The target is a barstar (barnase inhibitor) domain-containing protein from Pseudomonadota.

Target sequence, possibly one domain of the protein: MREFIIDCSEFNDEADFWAAYLSTTQPEGAQLFGRNFDALWDALSAGGPGWPGECVLRFVNTDVLRRWQDGNFYRTLQKIALDSRTIAIHMD

Starting nanobody, numbered sequentially along the chain: QVQLQESGGGLVQAGGSLRLSCAVSGISSSGAGMYWYRQAPGKQRELVAIIYPGGSRNYADSAKGRFTISRDNTKNTVYLQMDNLKPEDTAVYYCNARRFLIKYWGQGTQVTVSS

A model of the two together, with the target as the first chain:
Amino acid sequence: MREFIIDCSEFNDEADFWAAYLSTTQPEGAQLFGRNFDALWDALSAGGPGWPGECVLRFVNTDVLRRWQDGNFYRTLQKIALDSRTIAIHMD
Amino acid sequence: QVQLQESGGGLVQAGGSLRLSCAVSGISSSGAGMYWYRQAPGKQRELVAIIYPGGSRNYADSAKGRFTISRDNTKNTVYLQMDNLKPEDTAVYYCNARRFLIKYWGQGTQVTVSS
């Protein structure tokens, strides 16, 4: 099973997060991926644009994400990781 | 059992407008990503517009500014408003829903744009 590791330590803003997701996973339909959590959830739950294929998805050094949207960015990613039924998602 | 049925296609002159409908049964359209694709003769099927379960929308570059996807949850129906149509928009338009990696397709509706 392929594992994608996304290191969040150098991200300056949310755009960096989405760019790293796309460059790391190179998913089907990347050019039509909405670069938001609605799009990520659609991809992970239903195989929509942005679907990374069968894999393990690991986000590391995620404390930087807590600075965005008054912490809501991190909490939303965490909820998606807990709710995913198609691939394993880990947050370190 | 999930069924998607497109309607609203037809012949229209360039510059004109059409509104496509996709009637959804067997699932809630609000619980799934809903998509419009099109396929012109001799070409591969391409994604045109997306409306996500959360209500966000996205469009292919060829559709931006001219097409609008929308959803009416009370009718379980998804729409594609197409304005300023061009001959290159001529294609069969397909509604698509996806859930847990299962893809559901309608039969398609023909859109023909004459110059």

All structures here are computed, and every verdict on binding is drawn from those models rather than from measurement.

## Mutant 1

The starting nanobody is the reference, and its placement on the target is too uncertain to assign any contacts. What does Y52->P in its CDR2 do?

The mutant is predicted to bind worse, and its placement is also uncertain. Proline removes an aromatic ring and restricts the backbone, either of which could matter.

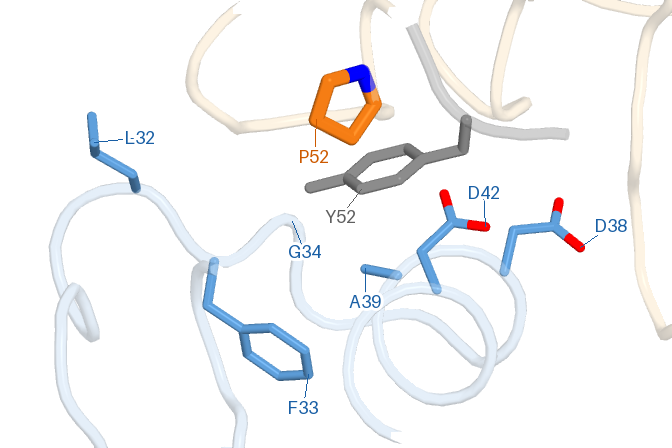
Y52->P with target L32, F33, G34, D38, A39 and D42; old side chains are gray, new ones orange and target residues blue. In every panel, a dashed line is a polar contact in that particular model; a bond that most other predictions lack is treated as absent in the text.

## Mutant 2

Y35 in CDR1 and Y52 in CDR2 have no known partners in the reference. How does the binder fare with Y35->E and Y52->K?

The pair is predicted to be deleterious, and no reliable binding mode emerges. Trading two rings for flexible, charged side chains may cost packing surface, but their effects cannot be separated.

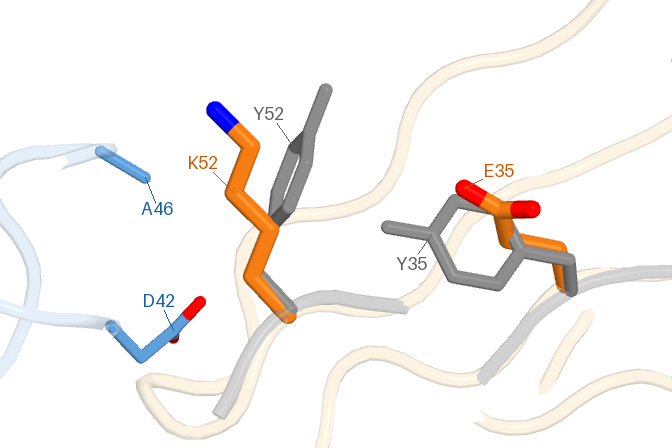
Y35->E and Y52->K with target D42 and A46, the old binder overlaid on the new pose.

## Mutant 3

What happens when G54->H and N58->H replace two CDR2 residues whose contacts are undetermined?

Binding is predicted to be worse. Both mutations add bulk, and one removes a flexible glycine, but the model is too unsettled to show whether that is the cause.

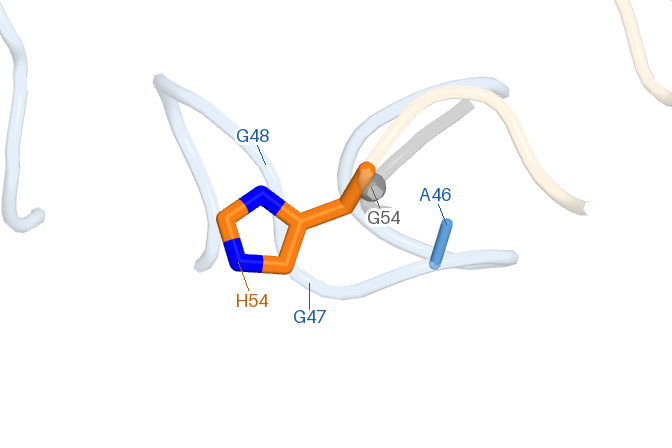
G54->H with target A46, G47 and G48, the old binder overlaid on the new pose.

## Mutant 4

Neither G33 in CDR1 nor L101 in CDR3 has an established contact. Does combining G33->D with L101->W help?

This mutant is predicted to bind worse and has no well-defined position on the target. The added charge, the large indole ring or both could be responsible.

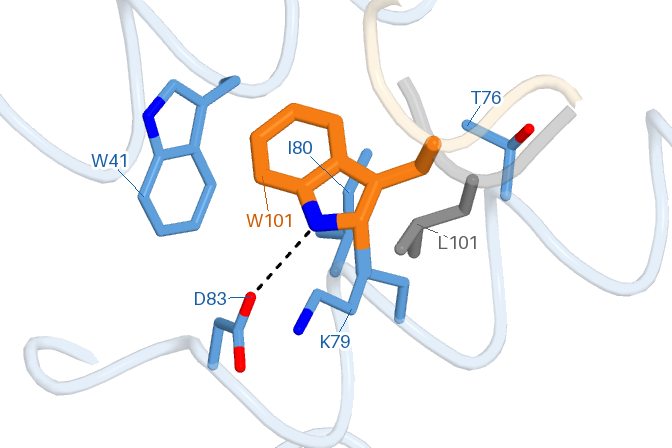
L101->W with target W41, T76, K79, I80 and D83, the old binder overlaid on the new pose.

## Mutant 5

S56 and N58 are small polar residues in CDR2, with no assigned partners. What is the effect of S56->N together with N58->V?

The prediction is deleterious, and the docking stays ambiguous. Valine gives up asparagine's side-chain hydrogen bonding, though the result cannot be pinned on either mutation.

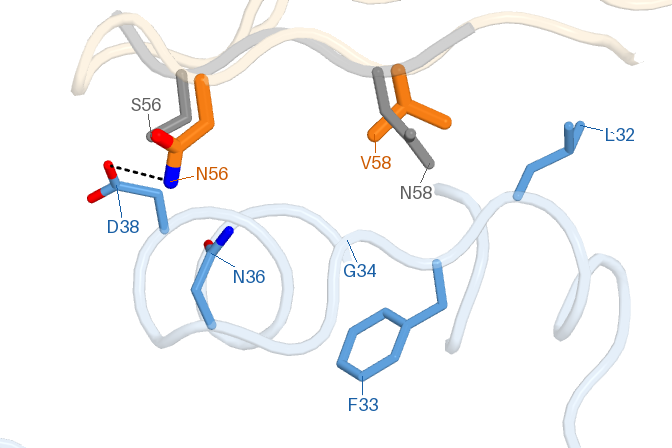
S56->N and N58->V with target L32, F33, G34, N36 and D38.

## Mutant 6

Y52->F removes a hydroxyl from CDR2, and R99->G removes a long, positive side chain from CDR3. With the contacts of both unknown, how does this mutant compare?

It is predicted to bind worse than the reference. There is no dependable model of the complex to explain why.

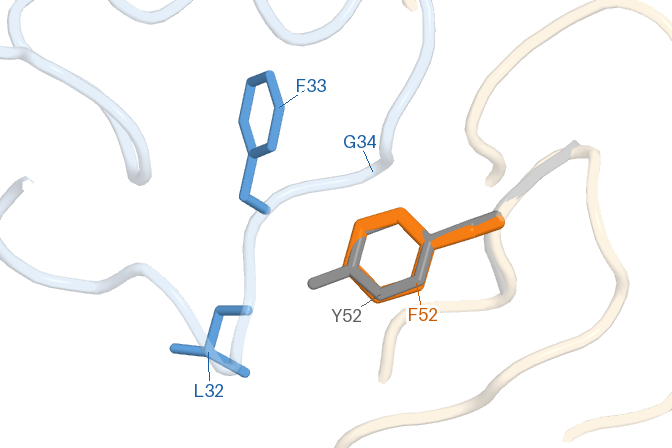
Y52->F with target L32, F33 and G34, the old binder overlaid on the new pose.

## Mutant 7

What does Y52->F do alone, in the same loosely placed reference?

By itself it is predicted to be deleterious, with the placement still in doubt. Since only the hydroxyl is lost, an aromatic ring seems insufficient at this position.

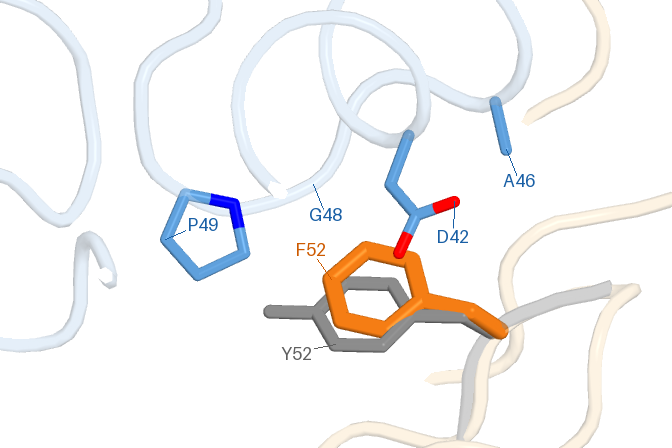
Y52->F with target D42, A46, G48 and P49, the old binder overlaid on the new pose.

## Mutant 8

Y52->T offers a hydroxyl on a short, branched side chain. How does it compare with the tyrosine, whose partners remain unassigned?

Threonine is predicted to bind worse and yields no trustworthy contacts. Taken with the phenylalanine result, this suggests that position 52 benefits from tyrosine's ring and hydroxyl together.

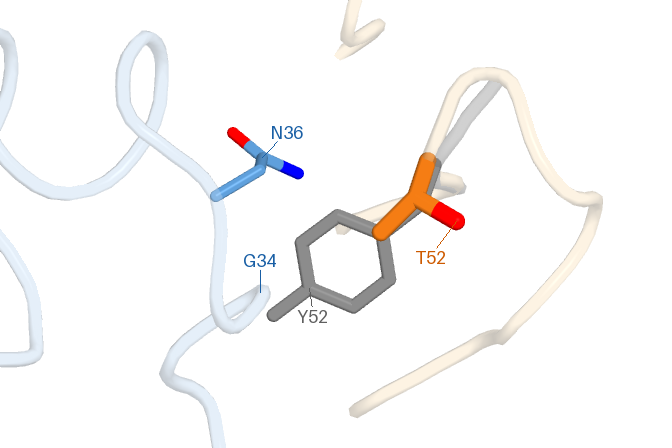
Y52->T with target G34 and N36, the old binder overlaid on the new pose.

## Mutant 9

Y35 in CDR1 has no identified contact in the reference. What follows from Y35->H?

The model predicts worse binding and leaves the orientation unresolved. Histidine is also aromatic and polar, so tyrosine's longer reach may be what counts.

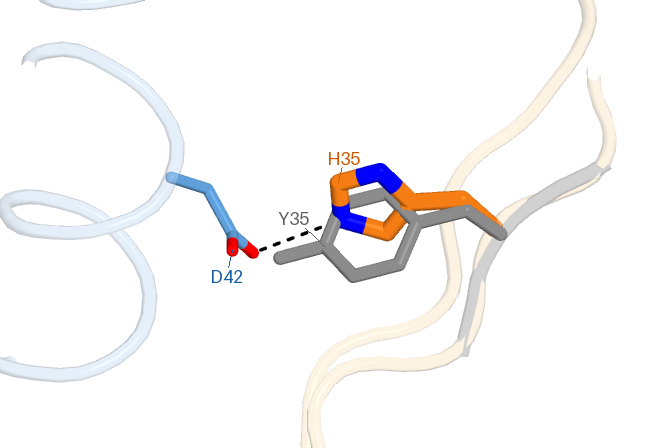
Y35->H with target D42, the old binder overlaid on the new pose.

## Mutant 10

G33->I puts a branched hydrophobic side chain on a CDR1 glycine with no known partner. What is the result?

The mutation is predicted to be deleterious. The loop may need glycine's small size or flexibility, but the complex is too uncertain to tell.

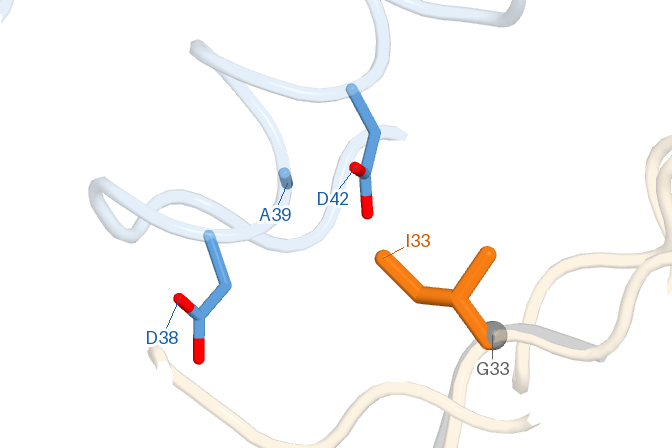
G33->I with target D38, A39 and D42, the old binder overlaid on the new pose.

## Mutant 11

L101 in CDR3 has no assignable contacts in the reference. How does the binder respond to L101->F?

It is predicted to bind better, and this mutant becomes the reference. The nanobody now takes a defined position, with F101 lying against target L44, S45, A46, G47, W51 and T86 and forming a backbone-to-backbone hydrogen bond with A46.

A flat phenyl ring probably fits this patch at the end of a target helix more fully than leucine does. Larger need not be better: tryptophan here was predicted to be deleterious, although it came with G33->D.

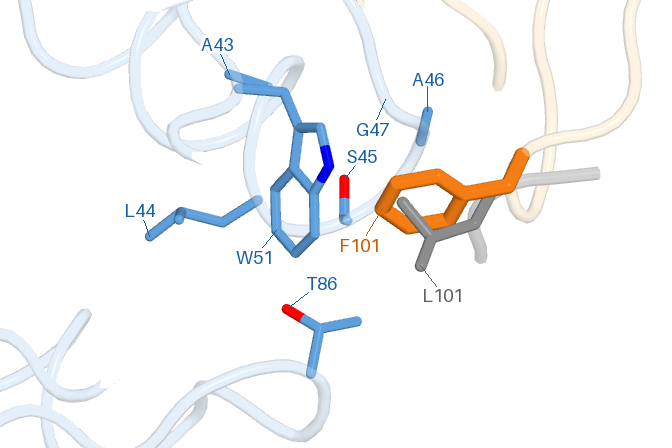
L101->F with target A43, L44, S45, A46, G47, W51 and T86.

## Mutant 12

In the reference, binder G33 grazes target D42. Binder Y52 hydrogen-bonds to the backbone of target G34 and rests against D38, A39 and D42. What do G33->H and Y52->A do together?

The mutant is predicted to bind much worse, and the defined binding mode disappears. Alanine cannot cover the target helix as tyrosine does, and histidine may crowd D42. Both ideas agree with earlier mutations at these positions, but neither is isolated here.

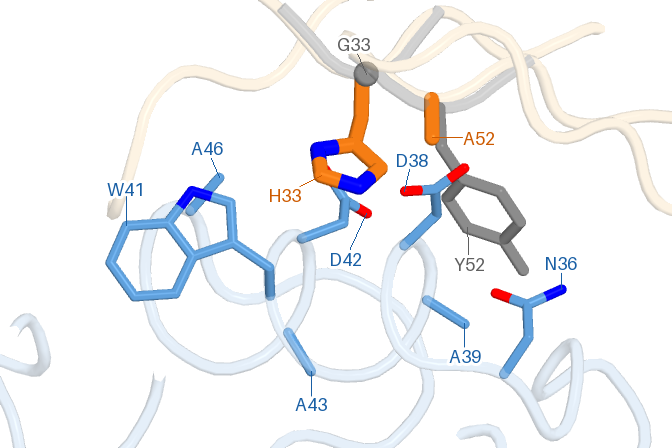
G33->H and Y52->A with target N36, D38, A39, W41, D42, A43 and A46, the mutant overlaid on the reference pose.

## Mutant 13

Binder P53 in CDR2 sits against target D42, while F100 in CDR3 only brushes target S45 and A46. What comes of P53->I with F100->G?

The pair is predicted to be strongly beneficial and joins F101 in the new reference. I53 makes no consistent contact with the target, and G100 still just skims S45 and A46. Binder I50 takes over from Y35 in contacting target P49, and F101 loses its backbone hydrogen bond to A46.

These contacts do not explain so large a gain. Removing a rigid proline and a little-used ring may let the loops settle more favorably, but neither mutation can be credited alone.

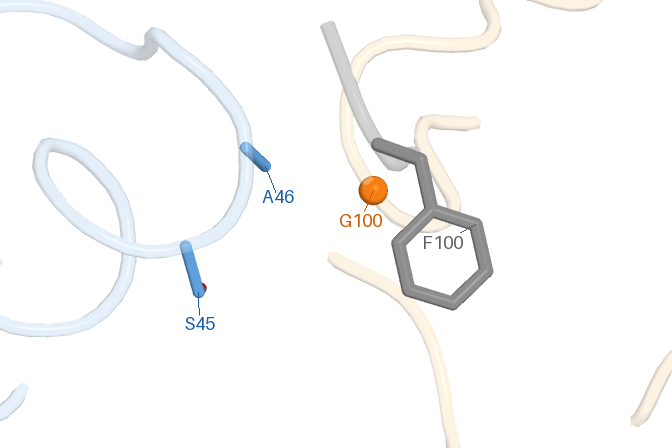
F100->G with target S45 and A46.

## Mutant 14

Binder Y52 lies across target D38, A39 and D42. Binder N58 hydrogen-bonds to the backbone of target L32 and leans on G34. How do Y52->W and N58->S change things?

Predicted binding is much worse, and the nanobody can no longer be placed reliably. Tryptophan may fit the helix surface poorly, while serine may be too short to reach L32. Either could account for the loss.

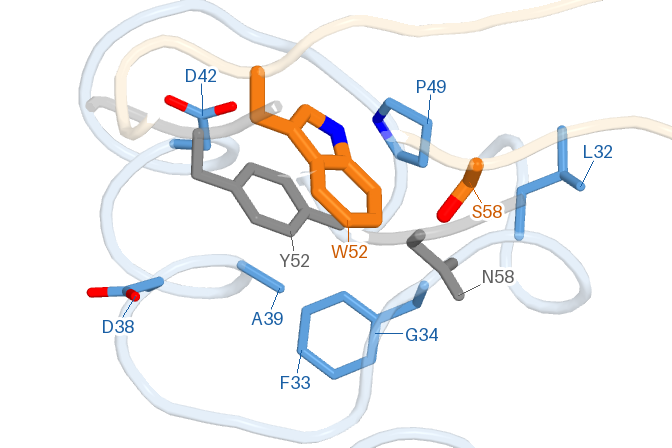
Y52->W and N58->S with target L32, F33, G34, D38, A39, D42 and P49.

## Mutant 15

G54 in CDR2 makes only a glancing contact with target D38. What happens when G54->K brings a positive charge near that aspartate?

The mutation is predicted to be strongly deleterious. K54 lies against target D38 and W41 without forming a salt bridge, and binder Y35 regains contact with target P49.

More contact therefore need not mean better predicted binding. The CDR2 turn may depend on backbone angles that glycine adopts easily, which would also fit the earlier mutant carrying G54->H.

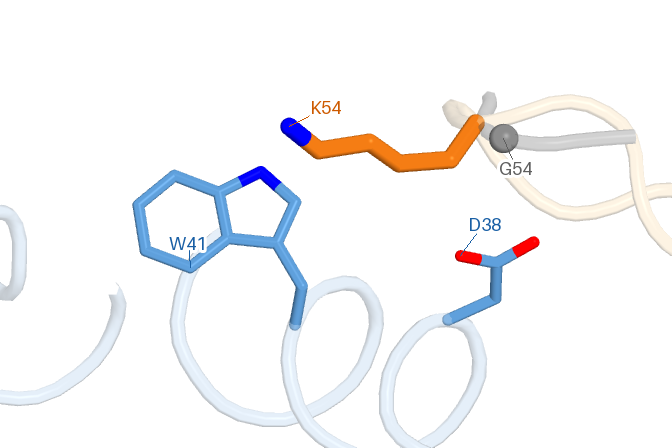
G54->K with target D38 and W41.

## Mutant 16

Binder Y35 hydrogen-bonds to target D42, and R98 in CDR3 hydrogen-bonds to the backbone of target G47. What is the effect of Y35->F with R98->G?

This mutant is predicted to bind much worse, with no clear docking position. Phenylalanine lacks the hydroxyl and glycine lacks the whole arginine side chain, so the likely cause is the loss of one or both hydrogen bonds.

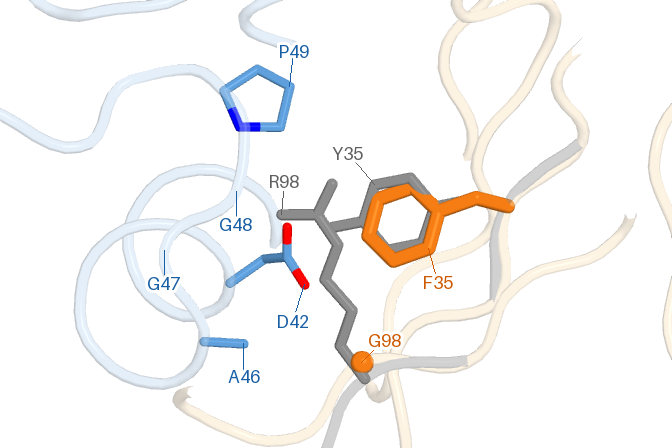
Y35->F and R98->G with target D42, A46, G47, G48 and P49, the mutant overlaid on the reference pose.

## Mutant 17

In the reference, Y35 bonds to target D42, and N58 bonds to the backbone of target L32 while touching G34. How does Y35->F fare alongside N58->S?

The combination is predicted to be strongly deleterious, and the orientation again becomes uncertain. Both polar links are plausibly lost. Each mutation has appeared with a different partner and a similar outcome, but neither has been tested alone.

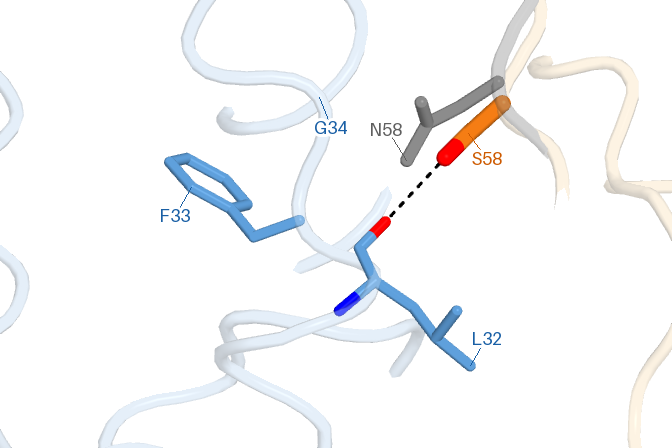
N58->S with target L32, F33 and G34.

## What the target favors

The best design is mutant 13, carrying P53->I, F100->G and L101->F: QVQLQESGGGLVQAGGSLRLSCAVSGISSSGAGMYWYRQAPGKQRELVAIIYIGGSRNYADSAKGRFTISRDNTKNTVYLQMDNLKPEDTAVYYCNARRGFIKYWGQGTQVTVSS

It is predicted to bind much better than the starting nanobody, though its interface is modelled with only moderate confidence.

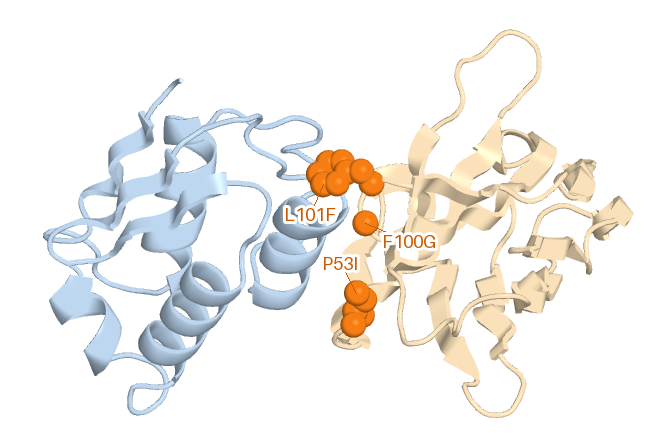
The final complex, with the target pale blue, the binder pale orange and side chains that differ from the start as orange spheres.

The predictions favor a binder that covers the target helix from D38 to A46 and its flanking loops. At binder position 101 they favor phenylalanine, against target S45, A46, G47, W51 and T86. At position 52 they favor tyrosine, lying over target D38, A39 and D42; every mutant that replaces it is predicted to bind worse.

Polar side chains of suitable reach appear to hold the rest in place. Binder Y35 hydrogen-bonds to target D42, and S56 to target D38 through both side chain and backbone. Binder N58 and R98 bond to the target backbone at L32 and G47, respectively. Hydrophobic support comes from framework L47 on target L32 and from binder I50 on target P49. Support for S56, N58 and R98 rests on modelled contacts and paired mutations, while L47 and I50 are untested.

The predictions also favor I53 and G100 as a pair, though neither makes much contact. They argue against replacing the binder's glycines at 33 and 54 with bulky residues, stripping the hydroxyls from Y35 or Y52, and adding lysine at 54 merely because a target aspartate is close.